The target is an unannotated protein from an Actinomycetes bacterium, possibly just one domain of it.

Target sequence: MEPLRWALMEASSLNIHQVSFTSSLANTAIDAAERELHVRYGPFAELPGLEASTFEPPTGVFLVATNSLGVVGGVGVRGITPHIGEVKRLWVHDEARRQGVASSLMSAVEEASCDLGFSMLVLETGPLQPEAVSLYHSLGFDQVDELPVSVSTHHEAIRFTKQIRA

Starting nanobody, numbered sequentially along the chain: EVQLAESGGGLVEPGGSLRLSCAASGRTLEIYAFGWGRQAPGKQRELVATIFKSGITKYVDSVKGRFTISRDNAKNTVYLQMNSLKPEDTAVYYCNARVGGDGDWFLDSWGQGTQVTVSS

Here is the predicted structure of the unmutated complex.
């Protein structure tokens, strides 16, 4: 049997769970996302600090995906209103791409968002990340010109919404 | 959209100096970080210096101590003072304006470029 079959067996044991935004697992995911930004945009791609408390229950959550090889992804949601959550910091390890990790993370964060009382998710991405745009379309998000509530001042943002269970 | 126009390139001897200028125009210039990138023949364009909205500056190691980026807000102009130039600094230099959404994405705008040639 090929080494690829071994790797697929290890990847299939995916575990997605909530962690503190300041935990070592969350920091691993955030640091990996930053390194990916440096590859895409070069040096000086700053990651502004997010308030950790906004990614903690009851107003938010941060999730990591792990397999037998380590942390392979992360995503957070924070409340903008009692019923609208904003998705932030979606990242999947490049070696785990095309294995459904992003879809699994997004399904898990939707479930967690429903548990927090959200009925809609919103998010922003940029025009130079067409793979992210394609992903959100495939996950049933609708691209919109304006969000129902303002979550940023960046006029170049590409904006998405998704209704989740009422 | 932001528009960027570079000037000040030219031919210079090793050890010499040049000052590049970038005139910026557009709406909401205050939300941008500005920078300079360069592209040598056969290589990818890379940022070498950035001045953030806060006024903090950063440089790649290969130019640190020799290049200085600065910004004149009254003129909406960004400068790159290049001292102690070396043949490996030969490249087309591009002005850059960068905006990003809390670190989840970035958008770069680039000028047309100005040639800097350091003869050996």
């Amino acid at each position: 049997m090929e080494p690829l079959r071994w790797a697929l067996m290890e990847a299939s044991s995916l575990n997605i769970h909530q962690v503190s935004f300041t935990s070592s697992l969350a920091n691993t995911a955030i640091d990996a996302a930053e390194r990916e930004l440096h590859v895409r945009y070069g040096p000086f791609a700053e990651l502004p600090g997010l308030e950790a408390s906004t990614f903690e229950p009851p107003t938010g959550v941060f999730l990591v995906a792990t397999n037998s090889l380590g942390v392979v992804g992360g995503v957070g949601v924070r409340g903008i209103t009692p019923h609208i959550g904003e998705v932030k910091r979606l990242w999947v390890h490049d070696e785990a791409r095309r294995q459904g990790v992003a879809s699994s993370l997004m399904s898990a964060v939707e479930e967690a968002s429903c548990d927090l009382g959200f009925s809609m998710l919103v998010l922003e991405t940029g025009p130079l990340q067409p793979e992210a745009v394609s992903l959100y379309h495939s996950l049933g998000f609708d691209q919109v010109d304006e969000l129902p509530v303002s979550v940023s001042t960046h006029h170049e943002a590409i904006r998405f919404t998704k209704q989740i269970r009422a | 959209e932001v528009q960027l126009a570079e000037s000040g390139g030219g031919l210079v001897e090793p050890g010499g100096s040049l000052r590049l200028s970038c005139a910026a125009s557009g709406r909401t210039l205050e939300i941008y970080a500005f920078g300079w990138g360069r592209q040598a023949p056969g290589k990818q364009r890379e940022l070498v210096a950035t001045i953030f909205k806060s006024g903090i500056t950063k440089y790649v190691d290969s130019v640190k101590g020799r290049f200085t980026i600065s910004r004149d807000n009254a003129k909406n102009t960004v400068y790159l003072q290049m001292n102690s130039l070396k043949p490996e600094d030969t490249a087309v230099y591009y002005c850059n304006a960068r905006v990003g959404g809390d670190g989840d994405w970035f958008l770069d705008s680039w000028g047309q470029g100005t040639q800097v040639t350091v003869s050996s």

All structures and binding outcomes here are computed predictions, and none comes from an experiment.

## Mutant 1

Y32L + G100D + D102E + F106Y alters the starting nanobody, our current lead. In CDR1, Y32 grazes target H155. In CDR3, G100's backbone hydrogen-bonds to target H154, D102 forms a salt bridge with target K88, and F106 rests on target L37, Y41 and A45.

Predicted binding is sharply reduced. No reliable pose emerges, and no single mutation can be blamed.

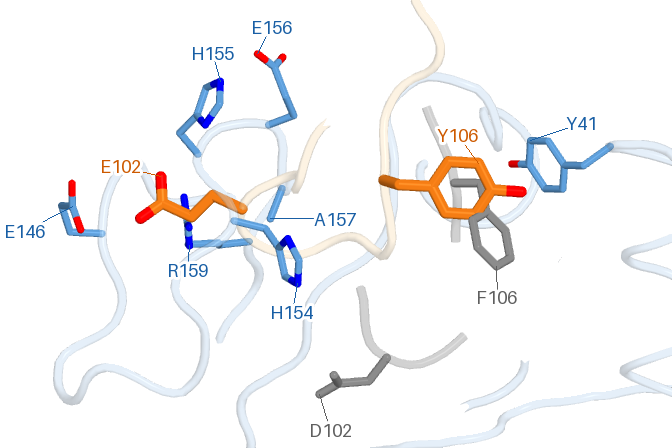
F106Y and D102E overlaid on the lead's pose near target Y41, H154 and E156, with old side chains gray, new ones orange and target residues blue. Throughout, dashed lines are the polar contacts of just the one model drawn; only those that persist from model to model count as bonds in the text.

## Mutant 2

Y59D + L107Y changes a CDR2 tyrosine that brushes target F44 and a CDR3 leucine lying against target P127, L128 and E156.

The pair underperforms in silico. Its placement is uncertain, so contacts cannot explain why.

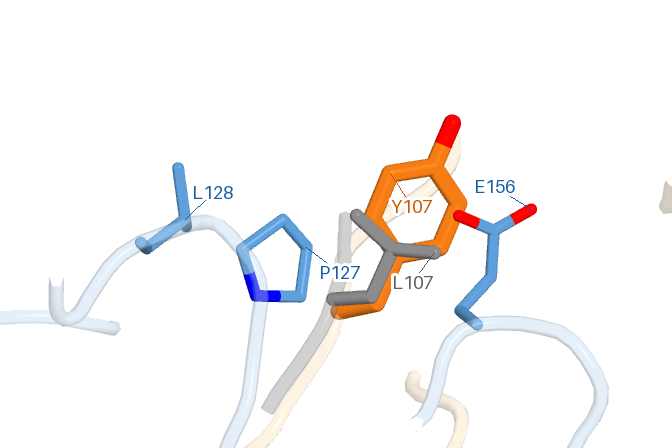
L107Y with target P127, L128 and E156.

## Mutant 3

G101A + F106I adds a methyl group at the fringe of target K88 and H154, and replaces the ring on target L37, Y41 and A45.

Computed binding goes down, with no dependable pose. Glycine permits backbone shapes that alanine disfavors, which may matter in CDR3, but either mutation could be responsible.

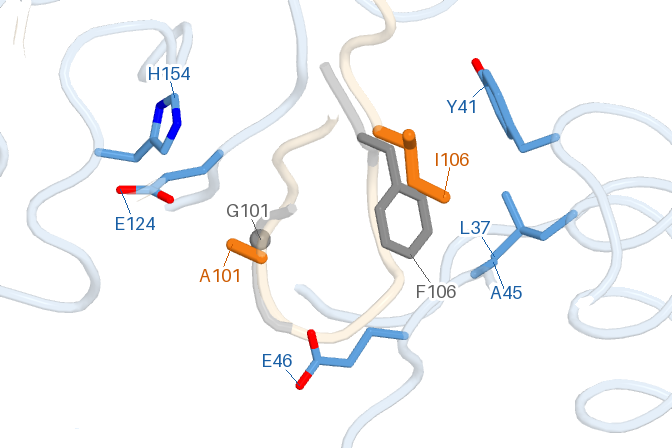
F106I and G101A with target L37, Y41, A45 and H154.

## Mutant 4

I31H + Y59D swaps residues that only skim target H155 and F44, respectively.

Predicted binding is essentially unchanged. H31 now skims target T153, while D59 stays at the edge of F44. Such marginal contacts probably contribute little.

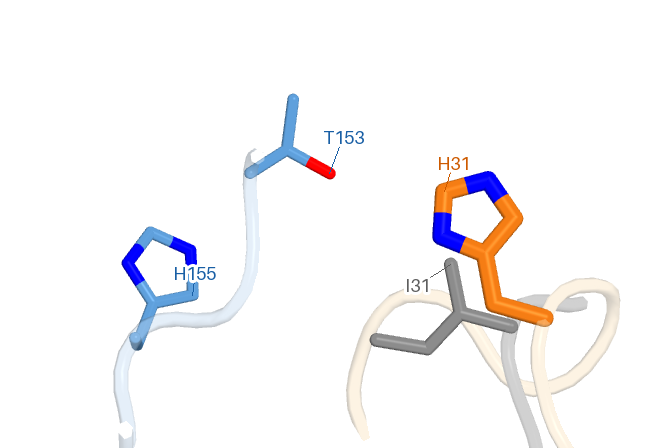
I31H with target T153 and H155.

## Mutant 5

I31V + K53P + F106I + L107F revisits I31, near target H155, and the packing residues F106 and L107. K53, in CDR2, has no lasting contact.

Computed binding holds level. V31 reaches target H154, I106 keeps target Y41 and A45 but loses L37, and F107 retains the leucine's partners. Position 107 appears to have room for a ring.

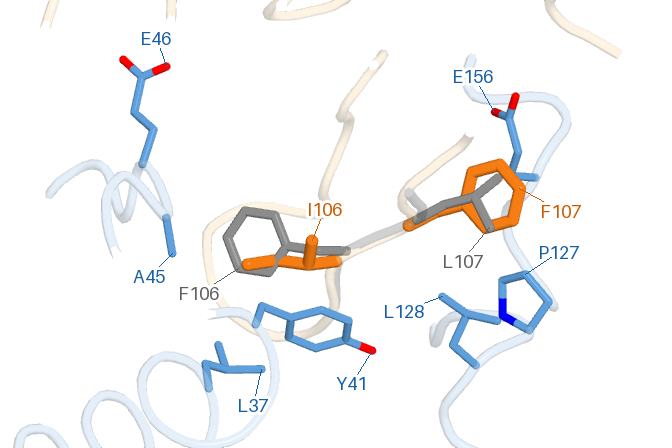
F106I and L107F with target Y41, A45, P127, L128 and E156.

## Mutant 6

G100D + F106I replaces the glycine bonded to target H154 and the phenylalanine beside target Y41.

The mutant performs about as well as the lead in silico. D100 preserves the backbone bond and touches target E46, while I106 sits on target Y41 and A45. Since F106I is tolerated here, suspicion in mutant 3 shifts toward G101A.

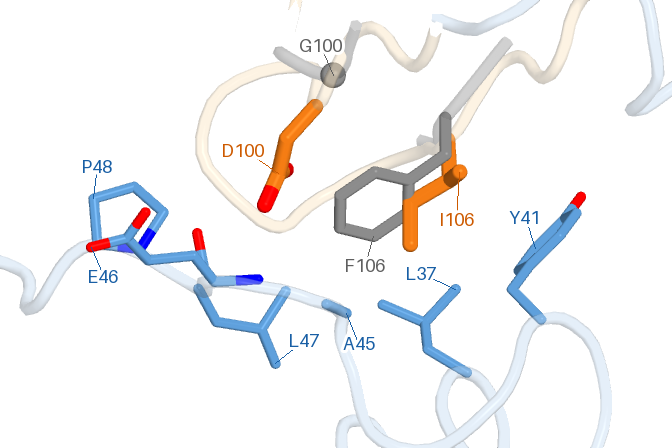
F106I and G100D with target Y41, A45 and E46.

## Mutant 7

Y32R + Y59E + G103R + D104I changes the light contacts at 32 and 59, plus G103, which grazes target R89 and its surroundings. D104 forms salt bridges with target K88 and R89.

This combination is predicted to weaken binding greatly, and it yields no credible pose. Removing an acid and adding an arginine beside positive target residues is a plausible cause.

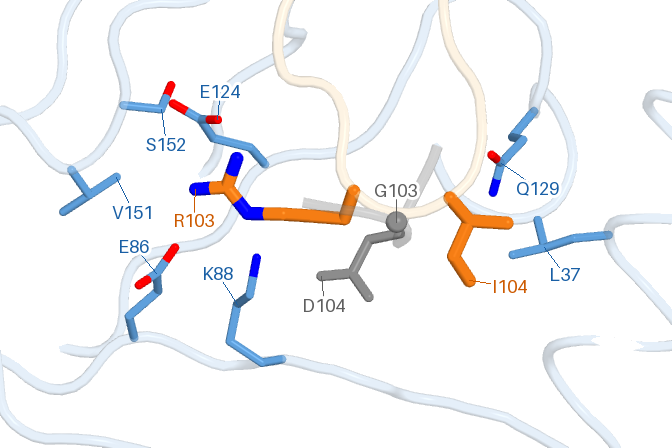
G103R and D104I overlaid on the lead's pose near target L37, K88 and E124.

## Mutant 8

I31H + Y59D + G100Y + L107Y pairs mutant 4's peripheral changes with tyrosines at G100, bonded to target H154, and L107, against target P127, L128 and E156.

Computed binding goes up, and all four mutations enter the current lead. Y100 trades the H154 bond for packing on target A45, and Y107 keeps the leucine's partners. Binder T28, H31 and Y32 gain hydrogen bonds to target H155, T153 and E156, respectively.

Better anchoring of CDR1 may explain the gain. Y59D + L107Y fared worse on its own, so context evidently matters.

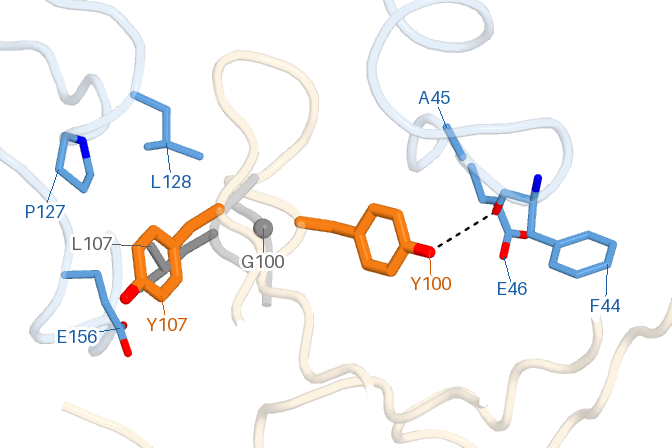
L107Y and G100Y with target F44, A45, P127, L128 and E156.

## Mutant 9

T28H + G103Y replaces the threonine bonded to target H155 and the glycine that brushes target L37, L47, P48 and R89.

Predicted binding falls steeply, leaving no trustworthy pose. A ring at 103 may crowd the loop, though losing the threonine's bond could also hurt.

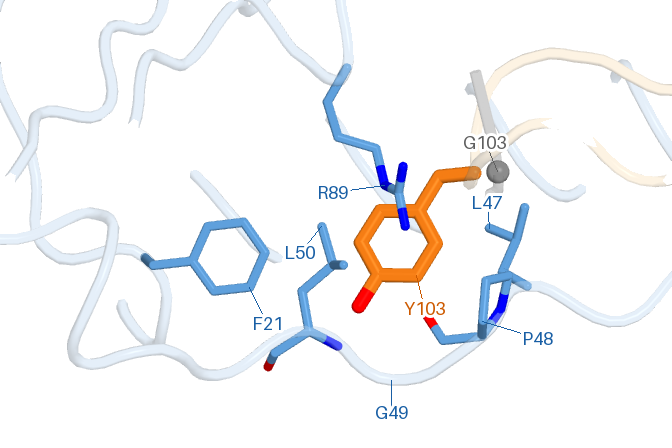
G103Y overlaid on the lead's pose near target L47, P48 and R89.

## Mutant 10

T50I + K53R lies in CDR2, where T50 touches target F44 and K53 makes no consistent contact.

There is no appreciable change in predicted binding. I50 still meets F44, and R53 finds no partner. Isoleucine should suit an aromatic neighbor, but this pair shows no benefit.

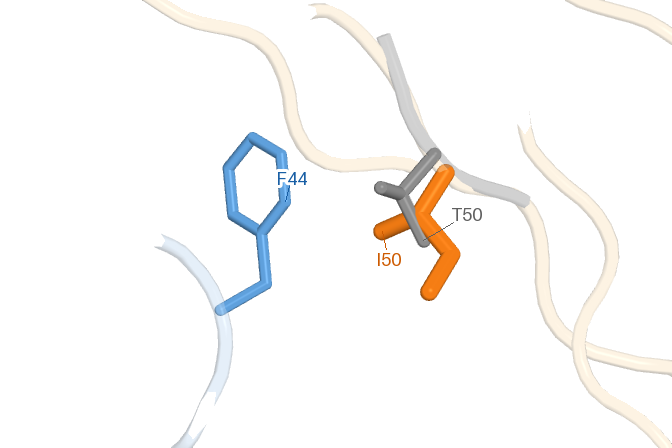
T50I with target F44.

## Mutant 11

T50I + F106I changes the threonine on target F44 and the phenylalanine that, in the current lead, leans on target Y41.

The mutant outperforms in silico and becomes the current lead. I50 stays on F44, while I106 packs against target Y41 and A45 and hydrogen-bonds to Y41 through its backbone. Binder V60 and R98 gain contacts with target P43.

The smaller residue at 106 may let this stretch of the target settle closer, but neither mutation is tested alone.

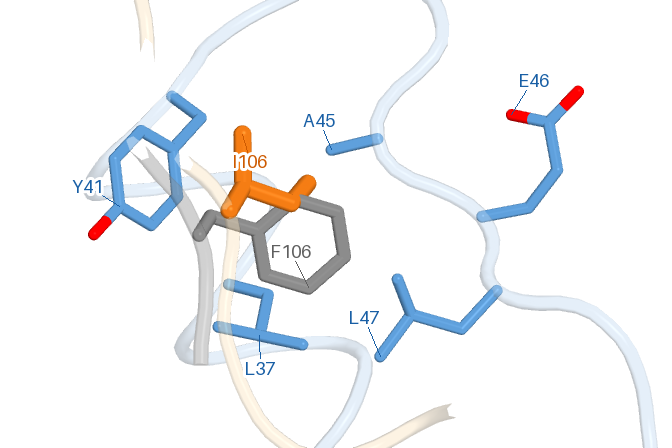
F106I with target L37, Y41 and A45.

## Mutant 12

Y100K + G103F alters CDR3 where Y100 now hydrogen-bonds to target F44's backbone and G103's backbone bonds to target R89.

Computed binding drops substantially. K100 bonds to target E46's backbone instead, F103 only grazes target L47 and R89, and binder D102 loses its own backbone bond to R89. Bulk at 103 probably disturbs the turn, although the lysine may contribute.

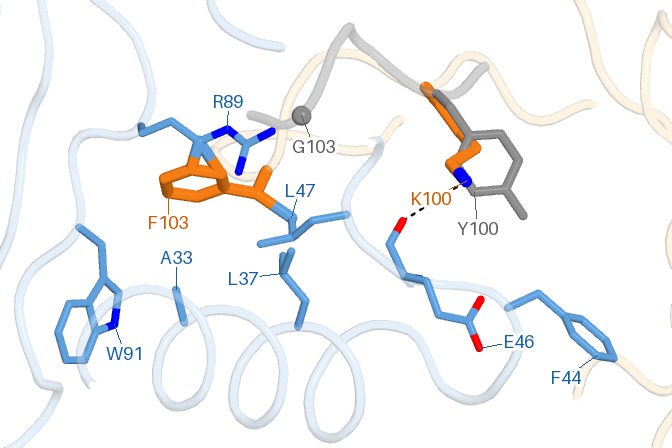
G103F and Y100K with target F44, E46, L47 and R89.

## Mutant 13

I50T + Y100D + D102G + Y107F changes both I50 and Y100 at target F44, along with Y107 on target P127, L128 and E156. D102 now forms salt bridges with target R78 and K88.

The mutant badly underperforms in silico and lacks a convincing pose. T50, D100 and F107 were each tolerated earlier, making the lost charge at 102 the likeliest cause.

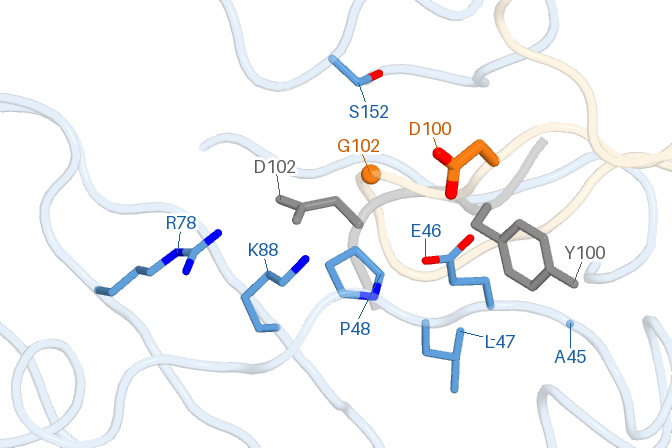
D102G and Y100D with target E46, R78 and K88.

## Mutant 14

R27N + Y32F + R98N + G101A changes R27 and G101, which lightly touch target H155 and H154, respectively. Y32 hydrogen-bonds to target E156, and R98 to the backbone of target Y41, P43 and F44.

Predicted binding is much reduced, and the pose is unresolved. Phenylalanine lacks tyrosine's hydroxyl and asparagine lacks arginine's reach, so both sets of bonds may be lost.

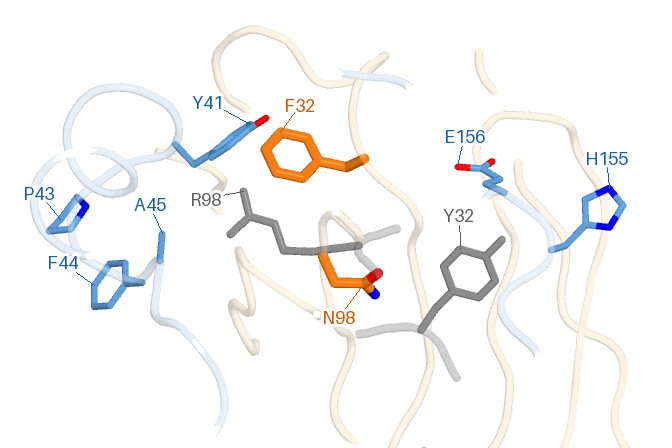
R98N and Y32F with target Y41, P43, F44 and E156.

## Mutant 15

D59W + D102G + G103Q + Y107G replaces D59 at the edge of target F44, D102 and G103 at the target's basic patch, and Y107 on target P127, L128 and E156.

These changes are predicted to weaken binding severely. With no reliable pose to inspect, the loss of both charge pairing and packing is a reasonable guess.

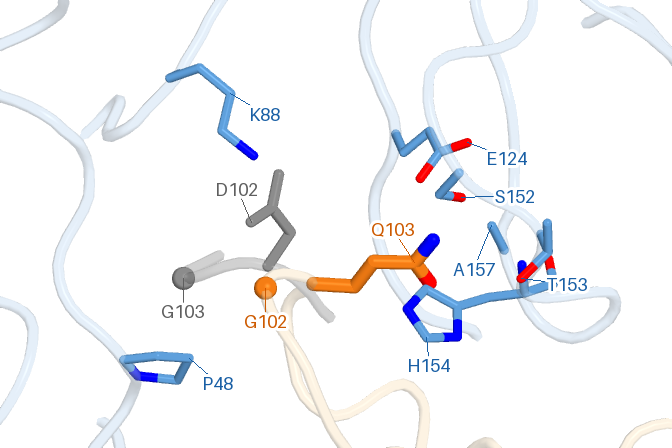
D102G and G103Q overlaid on the lead's pose near target P48, K88 and H154.

## Mutant 16

Y32Q + R98Y + G101S + D104E changes the hydrogen bonders Y32 and R98, the lightly touching G101, and the aspartate paired with target K88 and R89.

Computed binding plunges, and no clear pose forms. Glutamate keeps the charge at 104, but its extra length may fit poorly, and the other mutations are equally suspect.

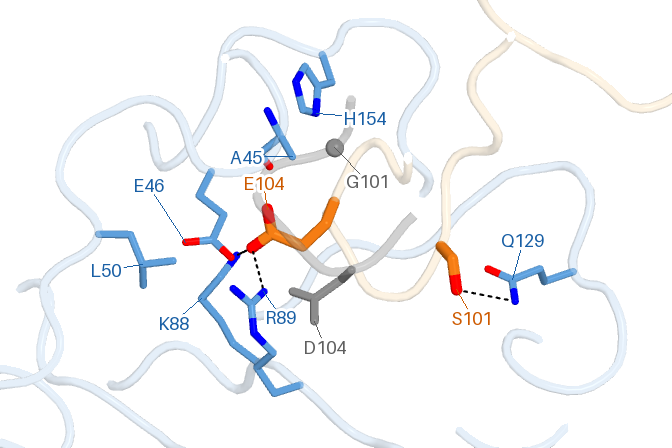
D104E and G101S with target K88, R89, Q129 and H154.

## Mutant 17

F52L + Y107W changes a CDR2 residue that no longer holds any steady contact, and the tyrosine on target P127, L128 and E156.

Predicted binding is improved, and both mutations are kept. L52 remains unengaged, while W107 covers the same target residues. Binder Y32 adds packing on target E156, and binder I106 gains a backbone bond to target Q129. The broader ring probably fits this patch better, though an indirect effect of F52L is possible.

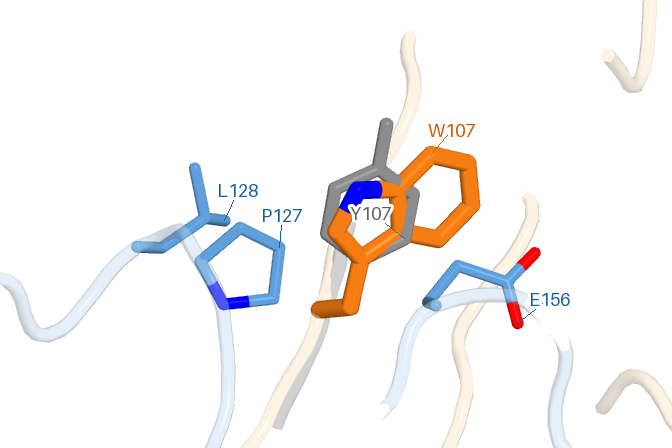
Y107W with target P127, L128 and E156.

## What the target wants

Mutant 17 is the best design overall, carrying I31H + T50I + F52L + Y59D + G100Y + F106I + Y107W relative to the starting sequence, with position 107 having begun as leucine. Its predicted binding far exceeds that of the start, though the modelled interface is only moderately certain.

Final sequence: EVQLAESGGGLVEPGGSLRLSCAASGRTLEHYAFGWGRQAPGKQRELVAIILKSGITKDVDSVKGRFTISRDNAKNTVYLQMNSLKPEDTAVYYCNARVYGDGDWIWDSWGQGTQVTVSS

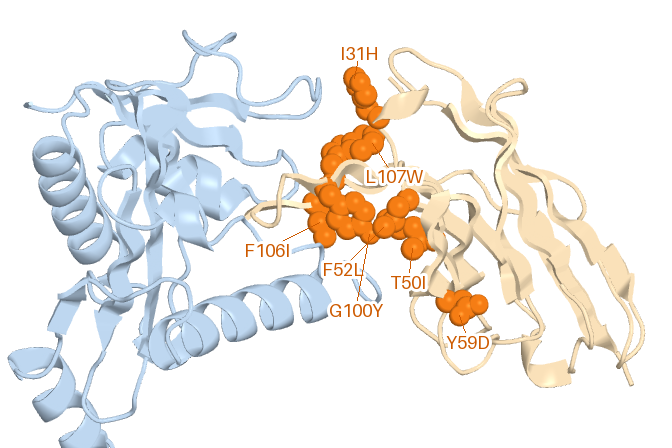
The final complex, with the target pale blue, the binder pale orange and side chains that differ from the start as orange spheres.

The predictions favor a CDR3 that combines charge pairing with packing. Binder D102 and D104 meet the target's basic patch of R78, K88 and R89, while binder R98 reaches the backbone of target Y41, P43 and F44. Binder W105, never mutated, lies across target T125, G126, H154, E156 and A157.

Around that core, the best combinations place tyrosine at binder position 100, isoleucine at 106 against target Y41 and A45, and a large aromatic at 107 against target P127, L128 and E156. Binder L47, I50, K58 and V60 offer nonpolar surface to target F44, and binder Y32 hydrogen-bonds to target E156.

The predictions argue against replacing binder Y32, R98, D102 or D104, or adding side chains at G101 and G103. Every mutant that does so fares worse, although each carries other changes too, so these warnings remain inferences.